Redesigning a minibinder against a phage ABA sandwich domain protein

The starting design is an 80-residue minibinder that lays its third strand along a strand of the target, a phage ABA sandwich domain-containing protein. Its second helix rests against the neighboring target helices.

Target sequence: MKDPELDILIKELETTRDMSIASFDGVLHALAYLLAQTTLPSAENLSKTDAAMLIADEAYPNWSIHIRGRTNDRDGHWHCTLRENDSRDSDAAIGIGRSPVLAQAVLAALMRLAMAQKA

Starting binder sequence: MKRFKKIILDIGDNDNYLELGVYVIFKLTDGSLSVIIKPPDDKESRKEQIKSLEKLLKLVKPSEHKEVIEALIKYLKRLQ

Computed backbone of the complex, before any changes:
């Protein structure tokens, strides 16, 4: 799967509130490519935040998941960061995603981390 | 190596937190929520975290904070 196709999927995750099942199937296919050793759920379950967290935990078991959202922020974005350690000053790889939908922020962070680790 | 993380709950104007194994929940002074998730290694720690999160869910008012807490509860239950 080529980087432009992955970038399109990430953009959709980060901008679209009501992604279709077909779009989640594309994300599932991308994750299967990027995370060959990780068991993945159905495309329907990818829309669930707990399933997205489980994928991140299985792919990167010693990494932390940091979720940030603001109740007074009218843009309504969730931010997800995947970090190899708890230090914010570390040079370690970081997966970053931001989306109006919490599950999609996690998936975007996961895809970005997996792309960086695969390169 | 096992880690224990504190959950910070801001009930009203004061910062409060609970130590719930490897999870930390922060409420920032601007009303936003920050959560660090590192699941505990053992079933008993996860059971206690689930109980604490279910109680916290009843106290938290912003719907966005409830969404995160609900997702955490479901995630911990999947690990069992």
């Amino acid at each position: 799967m080529k980087d432009p196709e992955l970038d399109i999927l990430i953009k959709e995750l980060e901008t679209t509130r009501d992604m279709s099942i077909a779009s989640f199937d594309g994300v599932l296919h991308a994750l299967a490519y990027l995370l060959a050793q990780t068991t993945l759920p159905s495309a329907e379950n990818l829309s669930k935040t707990d399933a997205a967290m489980l994928i991140a935990d299985e792919a990167y078991p010693n990494w932390s998941i940091h979720i940030r959202g603001r109740t007074n922020d009218r843009d309504g974005h969730w931010h997800c960061t995947l970090r190899e350690n708890d230090s914010r000053d570390s040079d370690a790889a970081i997966g970053i995603g931001r989306s109006p939908v919490l599950a999609q922020a996690v998936l975007a962070a996961l895809m970005r981390l997996a792309m960086a680790q695969k390169a | 190596m096992k880690r224990f993380k504190k959950i910070i709950l801001d009930i009203g104007d004061n910062d409060n937190y609970l130590e719930l194994g490897v999870y930390v929940i922060f409420k920032l002074t601007d009303g936003s929520l920050s959560v660090i998730i590192k699941p505990p290694d053992d079933k008993e720690s996860r059971k206690e975290q689930i109980k604490s999160l279910e109680k916290l869910l009843k106290l938290v008012k912003p719907s966005e904070h409830k969404e995160v807490i609900e997702a955490l509860i479901k995630y911990l239950k999947r690990l069992q």

Binder L33, V35 and I37 form backbone hydrogen bonds with target G69, I67 and I65, while the binder helix reaches from target W78 to target D50 and D57. All structures and binding changes here are computed predictions, not experimental observations. Each candidate is made from the parent, the best design so far, and compared with it.

The first candidate is G31N/I36V/I37V. Binder G31 hydrogen-bonds through its backbone to target T71, I36 rests on target H66, and I37 contacts target M53 and I65. It ranks worse, and its position on the target is uncertain. Losing glycine's flexibility while trimming two side chains may loosen the strand.

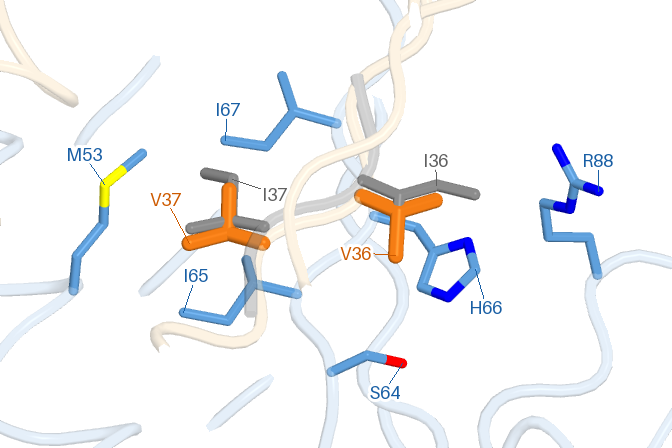
I37V and I36V near target M53, I65 and H66, with old side chains gray, new ones orange and target residues blue. Only one of the repeated predictions is pictured each time, with dashes for its possible hydrogen bonds; the description keeps to bonds found in a majority of the models.

In L28R/S32A/L33I, binder L28 and S32 only graze target R68 and its surroundings, while L33 pairs with target G69. Predicted binding is reduced, and no dependable complex emerges. The new arginine may repel target R68.

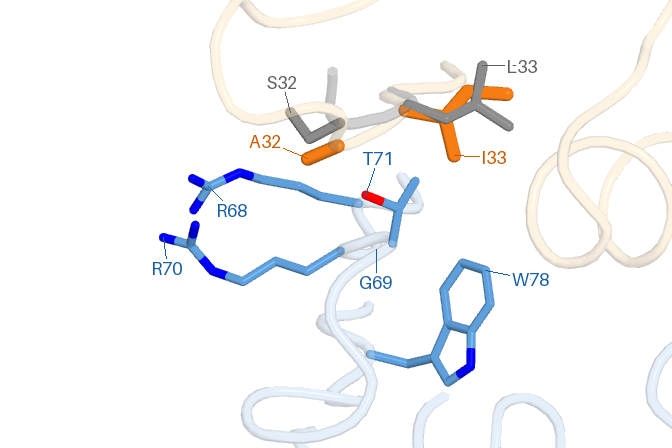
S32A and L33I beside target R68, G69 and W78.

S34P/A71R/Y75K replaces a hydrogen-bond partner of target H66, an alanine against target T49, and a ring covering target D50, M53, L54 and D57. This candidate is expected to be a weaker binder and has no clear placement. Proline suits strands poorly, and the two long, charged side chains may disturb the helix's fit.

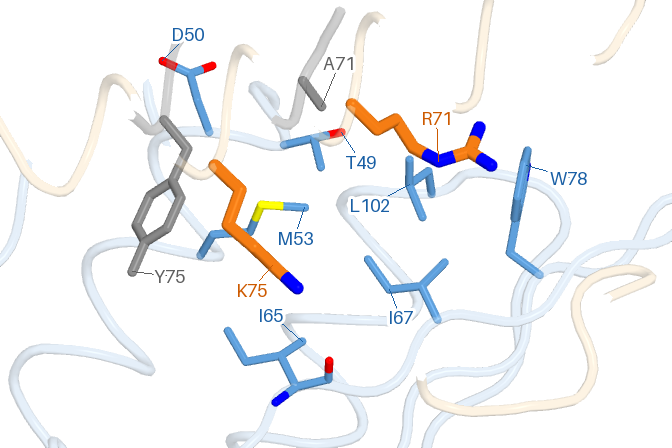
Y75K and A71R, overlaid on the parent's pose, near target T49, D50 and M53.

Next comes R3V/E64K/R78F. Binder R3 has no steady target contact, E64 lies against target T71 and W78, and R78 forms a salt bridge with target D50. The edits are computed to be strongly unfavorable, leaving the interface unresolved. Phenylalanine cannot keep the salt bridge, and the lysine may be repelled by nearby target R70.

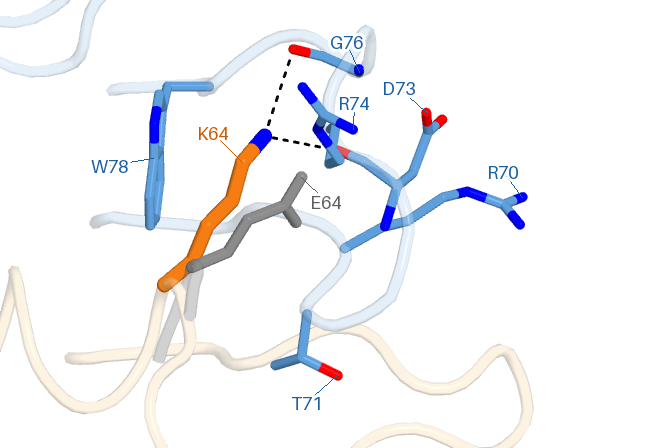
E64K near target R70, T71 and W78.

I36V/E67R/L72Q alters binder contacts with target H66, L102 and, lightly, M53, respectively. The candidate ranks far worse and cannot be reliably positioned. A polar glutamine in place of leucine could unsettle the packing of the binder's helix.

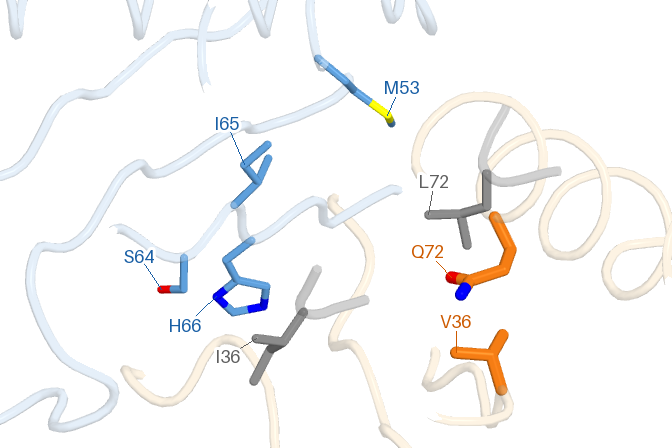
I36V and L72Q, overlaid on the parent's pose, near target M53 and H66.

S32N/Y75V/L79H changes the ring on the target helix, along with binder S32, which skims target R68 through T71, and L79, which brushes target L54 and D57. Predicted binding is greatly reduced, with no trustworthy arrangement of the chains. Valine is probably too small to cover the ring's patch.

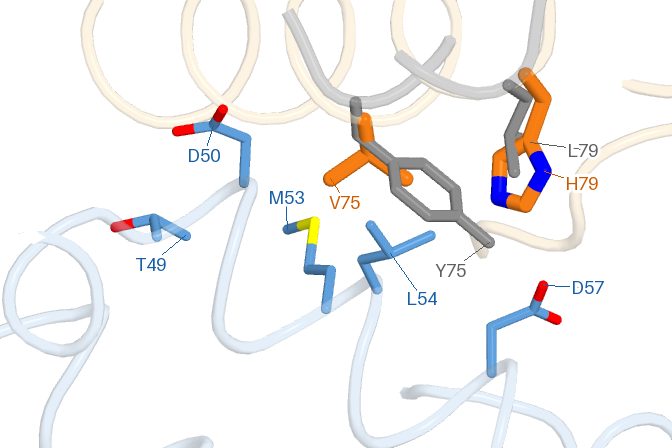
Y75V and L79H, overlaid on the parent's pose, facing target M53, L54 and D57.

L33I/I37V/Y75F edits the strand residues paired with target G69 and I65, and the ring over target M53 and L54. It ranks better and becomes the parent. Binder I33 keeps its backbone bond and adds contact with target W78, V37 keeps target I65 but gives up M53, and F75 retains tyrosine's partners. Beta-branched residues suit strands, and the tyrosine hydroxyl appears dispensable. L33I and I37V each appeared in a lower-ranked candidate, so a combination's result is no verdict on each of its edits.

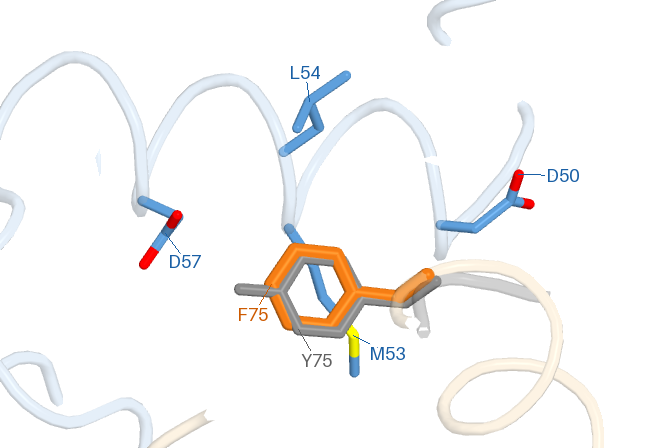
Y75F against target D50, M53, L54 and D57.

In L28M/I33T/R78M, the outgoing binder residues touch target R68, target G69 and W78, and target D50, A51 and L54, respectively. The edits are predicted to weaken binding sharply. The binder shifts, M28 and T33 hold no steady contacts, and M78 touches target D50 and L54 without a salt bridge. Both the strand and the helix seem to lose an anchor.

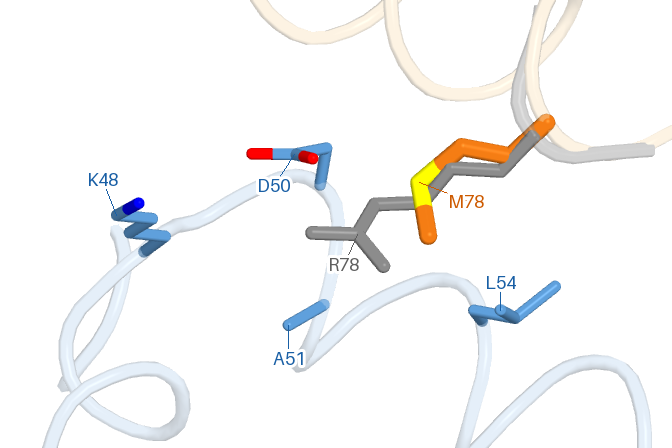
R78M near target D50, A51 and L54.

S32Q/E67I/A71L replaces binder residues resting on target R70, L102 and T49, respectively. The candidate is expected to be a much weaker binder, and its orientation is undetermined. Leucine, like arginine earlier, may be too bulky for binder position 71.

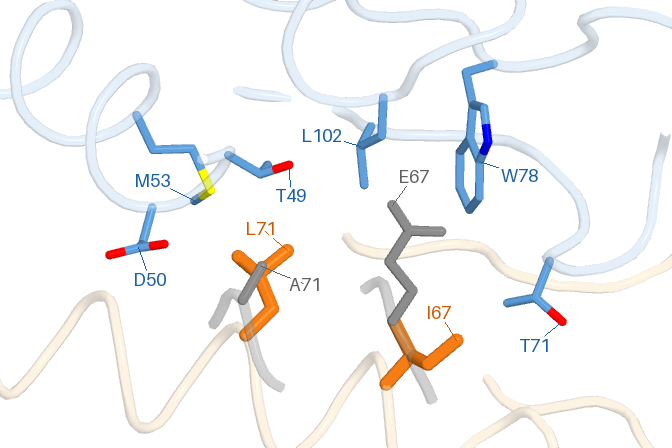
A71L and E67I near target T49, W78 and L102.

I33L/V68N/R78Q edits binder I33 and V68, which both touch target W78, and R78, the partner of target D50. It ranks far worse and lacks a well-defined complex. Asparagine likely suits the nonpolar surface of target W78 and L102 poorly, and glutamine has no charge to offer target D50.

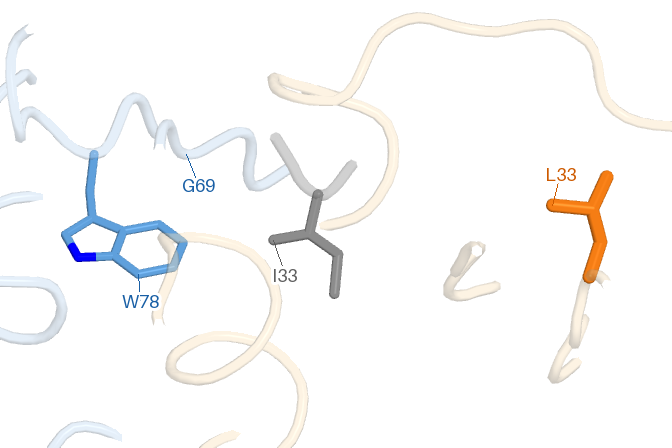
I33L, overlaid on the parent's pose, beside target G69 and W78.

F75R/R78K/L79N changes the binder's ring, its salt-bridging arginine and its lightly contacting leucine, all facing the target helix around L54. The combination is computed to be highly unfavorable, with no credible placement. Lysine preserves the charge at binder position 78, so putting arginine over nonpolar target M53 and L54 is the more plausible cause.

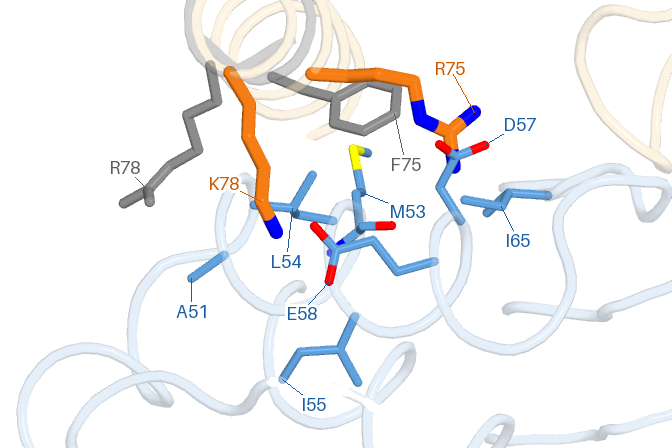
F75R and R78K, overlaid on the parent's pose, near target M53, L54 and D57.

With I36M/E64N/K74H, the affected contacts are target H66, W78 and D50, respectively. Predicted binding is much reduced, and the chains find no settled fit. The parent's contacts suggest no clear cause.

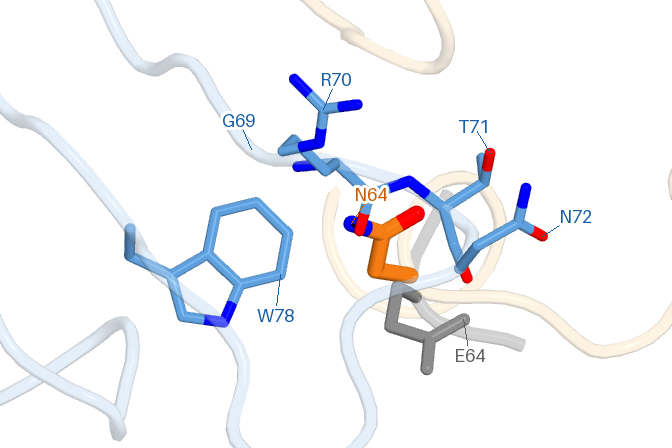
E64N near target R70, T71 and W78.

V37T/E64F/E67I replaces a binder valine on target I65 and two glutamates lying against target W78 and L102. The candidate ranks far worse, its docking left in doubt. Threonine puts a hydroxyl beside a nonpolar residue, and the glutamate sites may be too exposed to reward hydrophobic replacements.

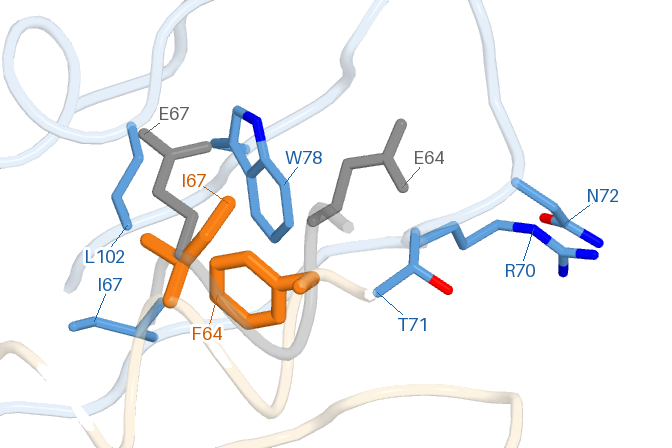
E64F and E67I near target R70, W78 and L102.

In P40N/K74E/L79K, binder P40 has no steady contact, K74 rests on target D50, and L79 grazes target L54 and D57. The edits are predicted to strengthen binding, and this candidate becomes the parent. Binder K79 forms a salt bridge with target D57, and E74 stays against target D50 despite their like charges. N40 makes no steady contact, but neighboring P39 now meets target N62 and W63. Binder L72 and R78 lose some packing, which the new charge pair and loop contacts plausibly outweigh.

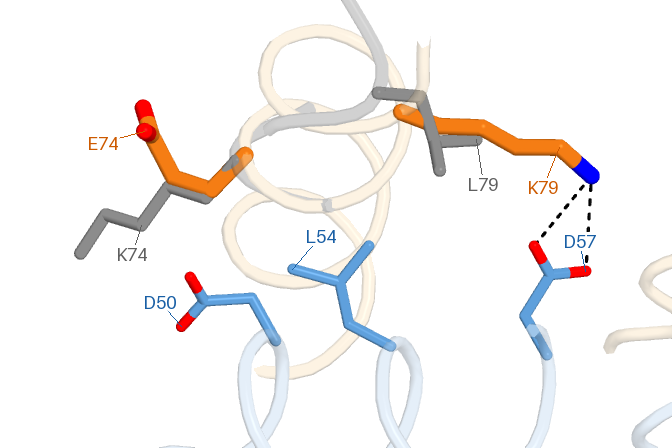
L79K and K74E near target D50, L54 and D57.

F4Y/I33F/F75P changes binder F4, which has no steady contact, I33, against target G69 and W78, and F75, against target M53, L54 and D57. The candidate is expected to be a far weaker binder, and no convincing complex forms. Proline removes the ring and probably distorts the helix, while phenylalanine may crowd target W78.

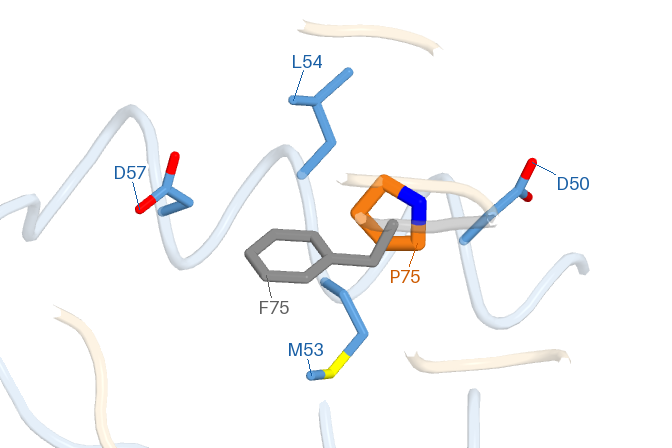
F75P facing target M53, L54 and D57.

Y23I/V24T/S34N edits two second-strand binder residues without steady target contacts, plus S34, which now only brushes target I67 and R68. It ranks better and is carried forward as the parent. I23 and T24 also make no steady contact, and N34 touches the same residues just as lightly. The contacts do not explain the gain, which may arise within the binder's own fold.

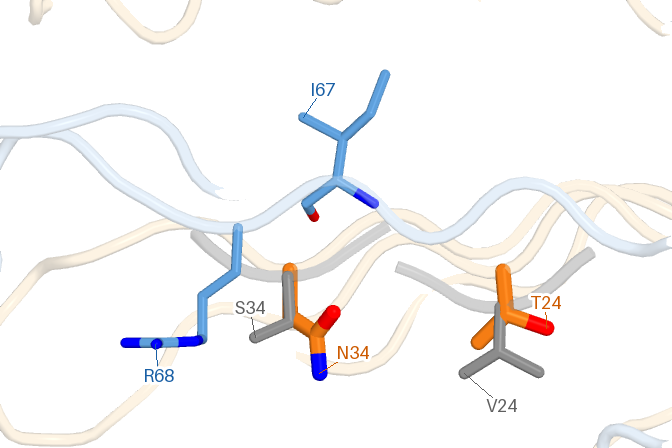
S34N and V24T, with target I67 and R68.

In K38R/E64F/E67M, binder K38 contacts target D86, E64 contacts target R70 and W78, and E67 contacts target L102. Predicted binding is sharply reduced. Binder F64 lies against target R70, T71 and W78, but R38 has no steady partner and M67 merely skims target W78. The binder moves, and I33 loses both its backbone bond to target G69 and its contact with target W78. The new ring may compete with I33 for room.

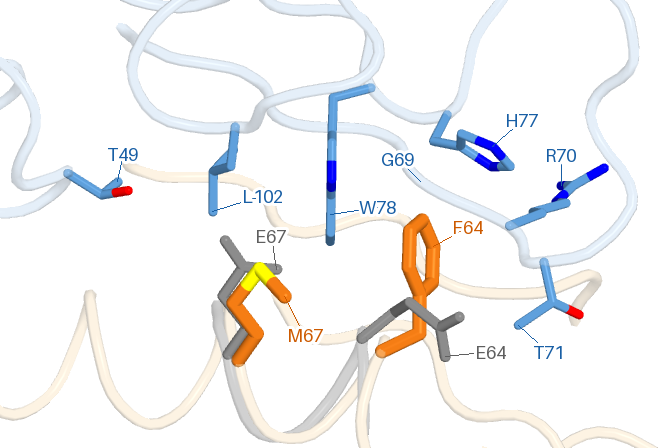
E64F and E67M near target R70, T71, W78 and L102.

V35I/F75A/R78A enlarges the binder residue paired with target I67 and truncates those covering target M53 and bridging to target D50. The edits are computed to be very unfavorable, and the binder has no assured position. Removing both ring and charge likely leaves the helix with little grip.

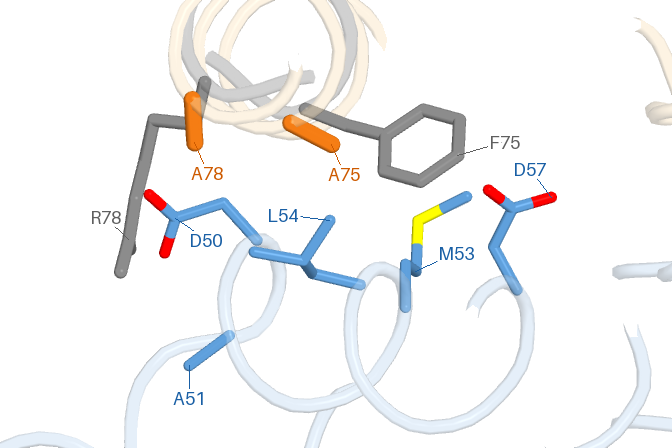
F75A and R78A facing target D50, M53 and L54.

The best design overall carries Y23I/V24T/L33I/S34N/I37V/P40N/K74E/Y75F/L79K. It ranks far better than the start, and its interface is predicted with confidence.

Final binder sequence: MKRFKKIILDIGDNDNYLELGVITIFKLTDGSINVIVKPNDDKESRKEQIKSLEKLLKLVKPSEHKEVIEALIEFLKRKQ

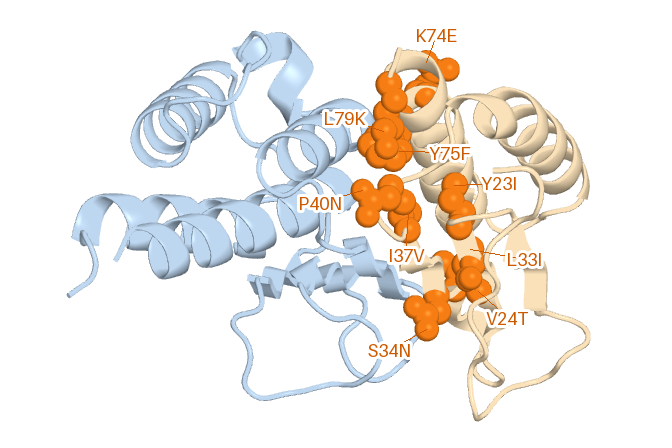
The final complex, with the target pale blue, the binder pale orange and side chains that differ from the start as orange spheres.

Because the edits came in groups, the preferences at single positions are inferences. The predictions favor a binder strand that pairs with target G69, I67 and I65 through nonpolar, beta-branched residues at positions 33, 35 and 37. Binder I33 and V68 supply hydrophobic contact with target W78, and I36 covers target H66. On the helix, the predictions favor a small residue at binder position 71 and an aromatic ring at 75 over target M53 and L54, together with R78 and K79 to pair with acidic target D50 and D57.

They argue against proline within the binder's paired strand or helix, polar residues at positions 33, 37 and 68, and small or charged replacements for the ring. Every candidate that replaces binder E64, E67 or R78 ranks far worse, so those residues are best retained.